The target was the twitching motility protein PilT from Streptomyces. Its site combined a helical face of aromatic, aliphatic and basic residues with neighbouring strands and loops carrying several aspartates.

Target sequence: MTAHVVYDSGALIAVERGSAKFRYLHRTWRAAGITPVVPGPVLAQVWRGGARQYALAEFLKQCRVHVAYTVDDYRRAGWMLGHADLPNKQRPDAVDALVVLTAVLHHTDTVVTSDPADVAACAATLDWKLDPVVV

Starting 75-residue minibinder: MRKLTEDEKEFLVTAWGNALIPLMGHAAKVRRARAEARRRGERFDPRPYIERYRRLKREATRADRIVNRLLRASE

Folding the sequences together gives this model.
Amino acid sequence: MTAHVVYDSGALIAVERGSAKFRYLHRTWRAAGITPVVPGPVLAQVWRGGARQYALAEFLKQCRVHVAYTVDDYRRAGWMLGHADLPNKQRPDAVDALVVLTAVLHHTDTVVTSDPADVAACAATLDWKLDPVVV
Amino acid sequence: MRKLTEDEKEFLVTAWGNALIPLMGHAAKVRRARAEARRRGERFDPRPYIERYRRLKREATRADRIVNRLLRASE
Repeated sequence: MTAHVVYDSGALIAVERGSAKFRYLHRTWRAAGITPVVPGPVLAQVWRGGARQYALAEFLKQCRVHVAYTVDDYRRAGWMLGHADLPNKQRPDAVDALVVLTAVLHHTDTVVTSDPADVAACAATLDWKLDPVVV
Repeated sequence: MRKLTEDEKEFLVTAWGNALIPLMGHAAKVRRARAEARRRGERFDPRPYIERYRRLKREATRADRIVNRLLRASE
């Protein structure tokens, strides 16, 4: 079965900053036949359209951008936000919940992120054990 | 310590990235095994999967620590 990994905004920002660590990690996983998935909402968080994003545009051609969410998927995301236990911190946002949902939809527990706490809190509401990869 | 070449960086990150691959499907493997046991009316034994996860995670964590240390030192 083909393995998937989900990239959140922290991964895409690592592309923009020229991270060698993430570049070689991505290459390794692509060579192993792993299909990276970028949730459409993550793209909306990062994309601004300036000339500096040429490298990101080329990078996204190597990923599957997942945009096909149902109304029920959005209701599930809202449910996660309402039940996530993040004491005394900023609320997780809808994109964090959609990242977790995208991992569930692609049968993966691996999310590449710069901030694992928010996505882990959302995943816990679904009893979904993430293994985040921090970049 | 001297700076790592790009080839050395790629080698280290490749080792780390490969150590993560078996973890990527672990939860799905557990879910499939549990469902199969249920279909057969058999008791699901989670112990081999817990042991597998711990081993794979230990290997991946070791690789992560080494890679981060060496890349940071090369800056």

All structures, and every gain, loss or unchanged result described here, were computed rather than measured. At the start, binder helix 1 ran along target Y24, L25, T28 and W29 towards the loops, while helix 2 reached target K21 and D131. Each candidate was built from the best design so far and compared with it.

The first candidate changed K to W at position 9, in helix 1, and predicted affinity was much lower. The lysine had rested against target Y24, whereas tryptophan only grazed it. The rigid indole probably could not follow the path of the flexible lysine chain.

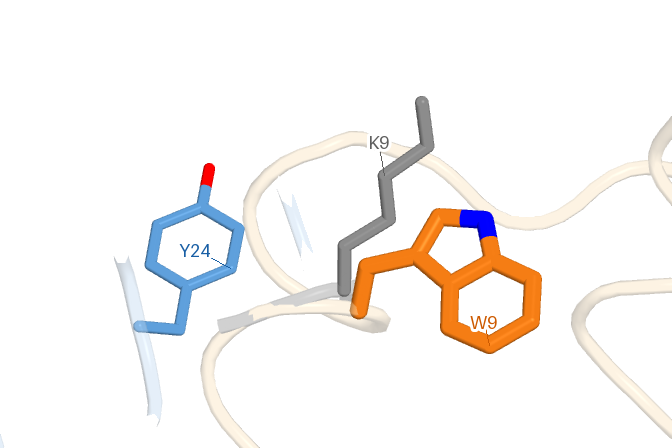
K to W at position 9 beside target Y24, with the old side chain gray, the new one orange and target residues blue. Each close-up shows one of several predicted models, with close polar atoms joined by dashes; the discussion ignores those that don't recur across predictions.

An edit of R to L at position 32, also in helix 1, was predicted to be neutral and was not kept. Arginine had only brushed target M1 and leucine made no lasting contact, so there was apparently little to lose.

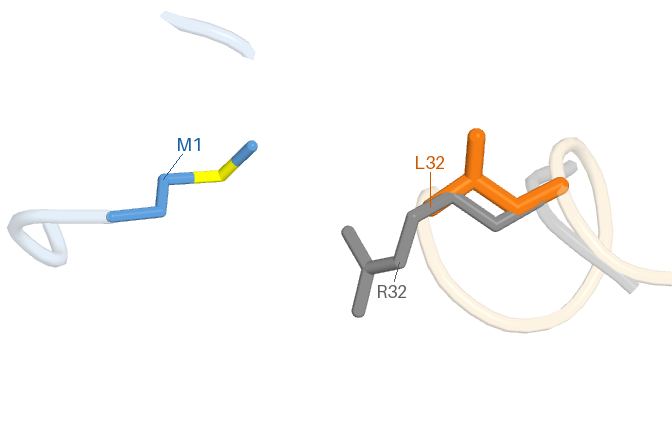
R to L at position 32, with target M1.

For K to E at position 57, in helix 2, the predicted effect was strongly negative. The lysine's salt bridge to target D131 disappeared, and glutamate found no partner. Reversing the charge probably also introduced repulsion near this acidic loop.

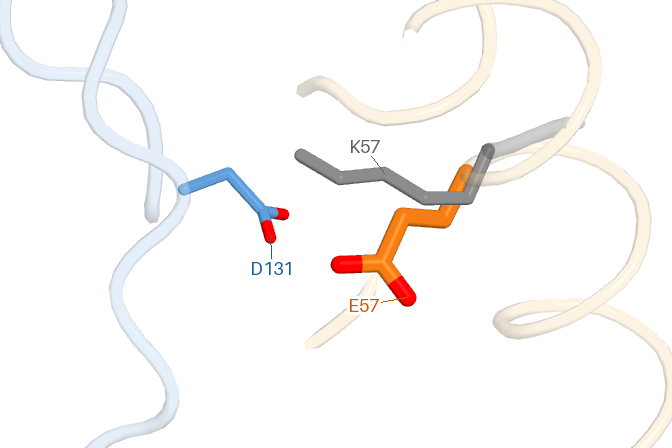
K to E at position 57, with target D131.

Changing L to S at position 71, late in helix 2, lowered predicted affinity. Leucine had lain against target K21, a contact serine did not maintain. Binder V67 now met K21 instead, while binder K9 lost its contact with target Y24.

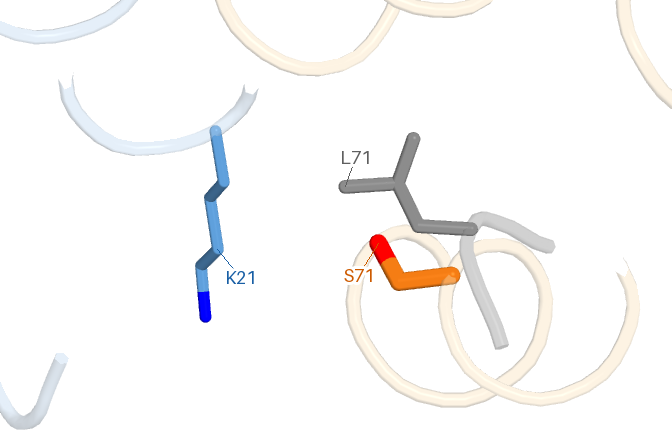
L to S at position 71, with target K21.

An edit of L to A at position 71 was likewise predicted to be deleterious. Alanine did not reach target K21, and packing was lost between binder K9 and target Y24 and between binder Y53 and target D131. Since both a polar and a nonpolar small residue fell short, leucine's length probably mattered.

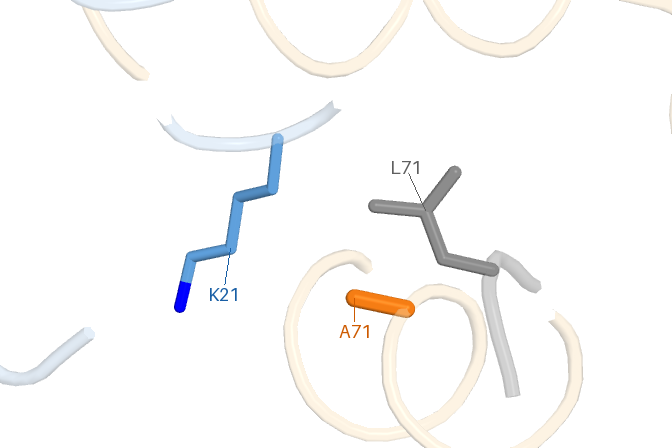
L to A at position 71, with target K21.

With E to S at position 10, in helix 1, predicted affinity was essentially unchanged, and the glutamate was retained. Serine still touched target Y24 but gave up the salt bridge to target R27, suggesting that this ion pair contributed little.

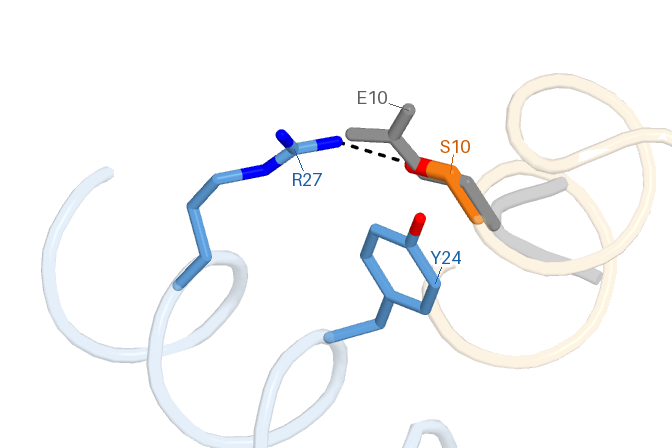
E to S at position 10, with target Y24 and R27.

The next candidate carried N to R at position 68, in helix 2, which was predicted to be neutral and was not adopted. Asparagine had hydrogen-bonded to target K21. Arginine bonded to the backbone of target V134 instead, but brought its positive charge close to K21, and these effects may have cancelled.

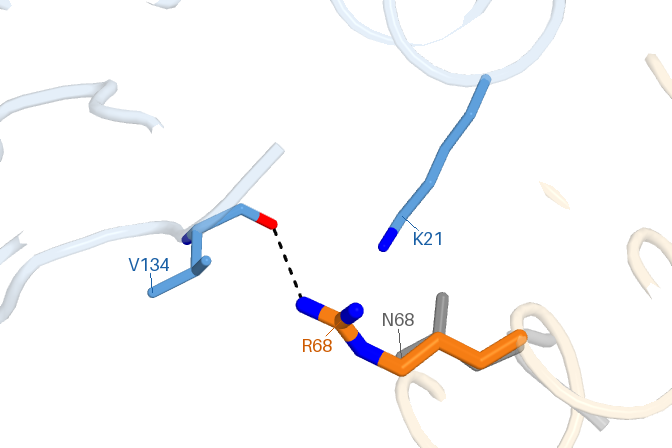
N to R at position 68, with target K21 and V134.

After E to Y at position 6, early in helix 1, the modelled interface deteriorated sharply. Glutamate had hydrogen-bonded to target Y24, whereas tyrosine merely skimmed target R23 and Y24. Binder K9 also parted from Y24, so the glutamate may have helped seat this end of the helix.

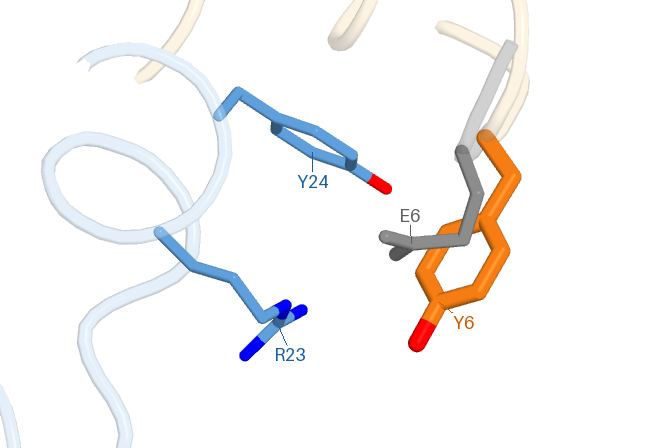
E to Y at position 6, with target R23 and Y24.

An edit of T to H at position 14, in helix 1, was predicted to be strongly deleterious. Threonine had hydrogen-bonded to target T28. The candidate could not be placed reliably on the target, so its contacts were unknown, although a ring may have been too bulky between these helices.

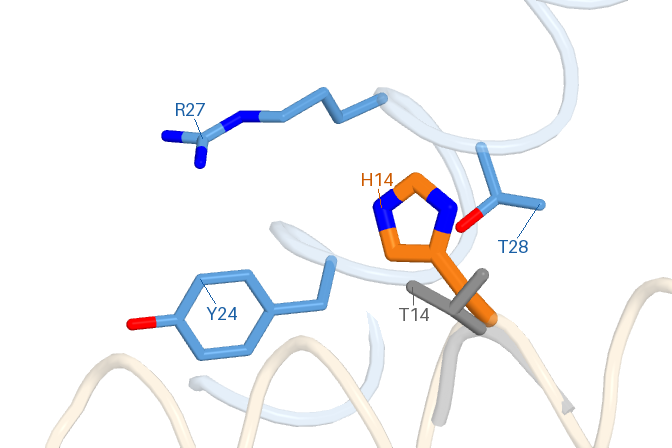
T to H at position 14, overlaid on the earlier pose, with target Y24, R27 and T28.

Changing Y to W at position 53, in helix 2, had no appreciable predicted effect and was not carried forward. Tyrosine had contacted target K129 and D131, hydrogen-bonding to the latter, while tryptophan held neither. These interactions appeared dispensable, unlike the salt bridge from binder K57 to the same aspartate.

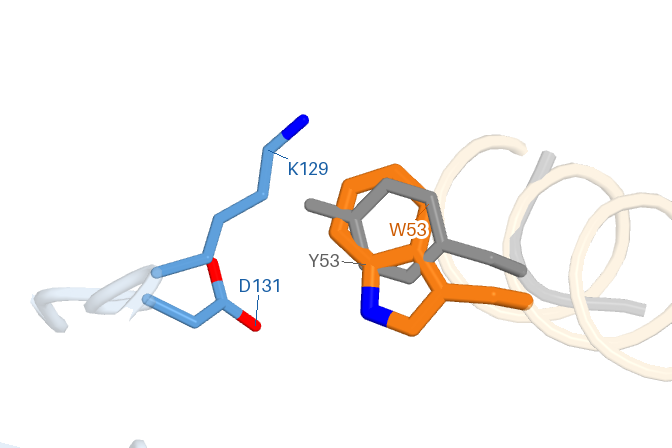
Y to W at position 53, with target K129 and D131.

With I to F at position 21, in the middle of helix 1, predicted affinity was far lower. Isoleucine had nestled against target W29 and I34. Phenylalanine met target Y24, L25, T28 and W29 in a shifted pose, in which binder E6, K9 and E10 lost their interactions with Y24. The larger ring probably did not fit the original space, and new contacts from binder V13 and W16 did not compensate.

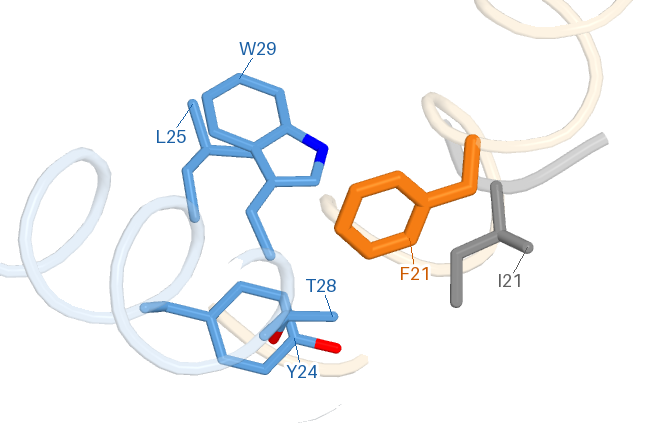
I to F at position 21, with the old binder overlaid on the new pose beside target Y24, L25, T28 and W29.

For I to G at position 21, the predicted effect was also strongly negative, and no dependable binding arrangement emerged. Glycine removed the side chain that had covered target W29 and I34, and it tends to destabilise helices. Together, the two edits suggested a need for a medium-sized hydrophobic residue.

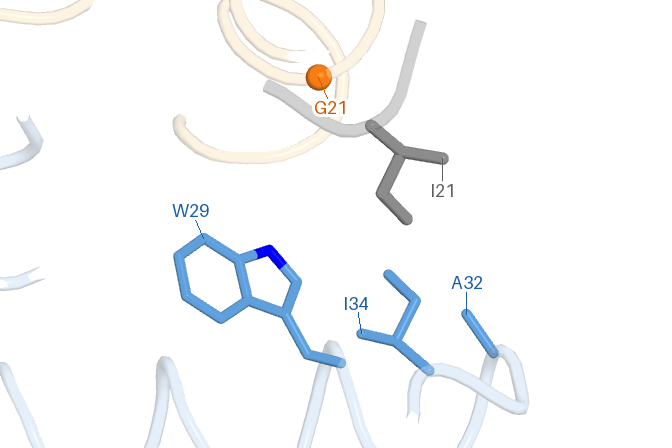
I to G at position 21, overlaid on the earlier pose, with target W29, A32 and I34.

An edit of G to A at position 17, in helix 1, was predicted to be beneficial, and this candidate became the best design so far. Alanine preserved glycine's backbone hydrogen bond to target W29 and added packing against target L25 and T28. Its methyl group probably filled a small gap, and its greater helix propensity may also have helped.

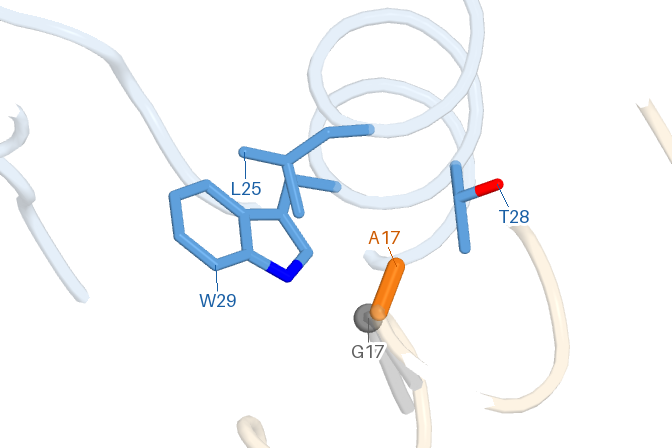
G to A at position 17, with target L25, T28 and W29.

On that background, K to R at position 9 gave much lower predicted affinity. Lysine had leaned on target Y24, but the arginine candidate had no trustworthy placement, so contacts could not explain the size of the loss. As with tryptophan, a broader side chain may have fitted poorly, and positive charge alone was not enough.

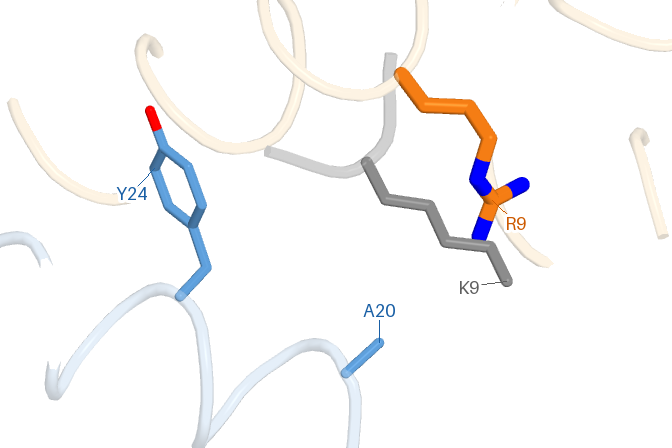
K to R at position 9, overlaid on the earlier pose, with target A20 and Y24.

After A to R at position 27, further along helix 1, the modelled interface improved, and the edit was kept alongside A17. Alanine had offered a backbone hydrogen bond to target D109. Arginine lay against target D109 and D131, formed salt bridges with both and hydrogen-bonded to the backbone of target K129.

Nearby, binder R31 gained a salt bridge to D109, binder M24 exchanged target V5 and I34 for T110, and binder Y53 lost its hydrogen bond to D131. A long cationic side chain appeared well suited to spanning these acidic loops.

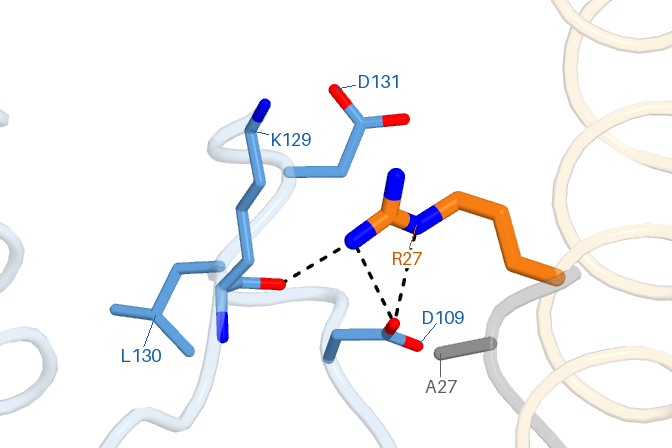
A to R at position 27, with target D109, K129, L130 and D131.

Changing R to H at position 34, late in helix 1, lowered predicted affinity, and the edit was discarded. Arginine had formed a salt bridge with target D127, whereas histidine made no persistent contact, probably because it is shorter and mostly uncharged. Losses elsewhere included the salt bridge between binder D64 and target K21.

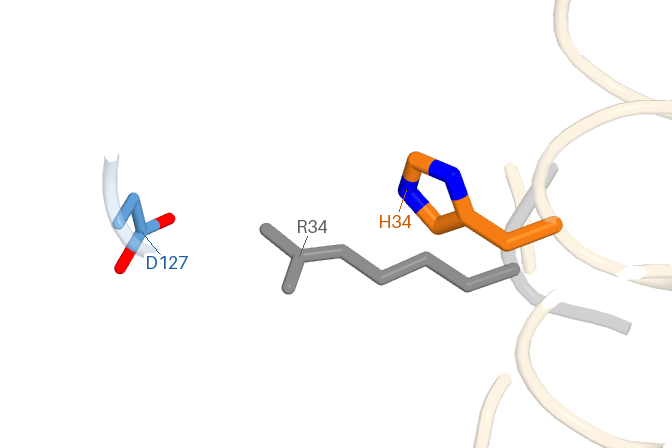
R to H at position 34, with target D127.

The best design overall combined G to A at position 17 with A to R at position 27. Its predicted affinity was far higher than that of the start, and its interface was modelled with confidence.

Final sequence: MRKLTEDEKEFLVTAWANALIPLMGHRAKVRRARAEARRRGERFDPRPYIERYRRLKREATRADRIVNRLLRASE

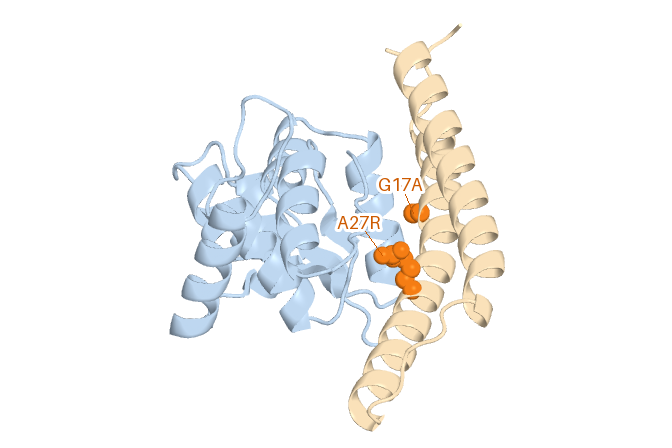
The whole final complex, with the target pale blue, the binder pale orange and side chains that differ from the start as orange spheres.

Overall, the predictions favoured a closely fitted nonpolar face against target L25, W29 and I34, with alanine at binder position 17 and isoleucine at 21. Binder V13, W16, L20 and M24 completed that face but were not varied. Along the target helix, they favoured binder E6 and K9 against Y24, the small hydroxyl-bearing T14 against T28, and the longer aliphatic L71 against K21. The acidic loops were best matched by long positive side chains: binder R27, R34 and K57, accompanied by the untested R31.

Binder positions 10, 32, 53 and 68 each tolerated the one replacement tried, without gain. The predictions argued against bulkier residues at 6, 9, 14 and 21, very small ones at 21 and 71, and removing or reversing positive charge opposite target D127 and D131.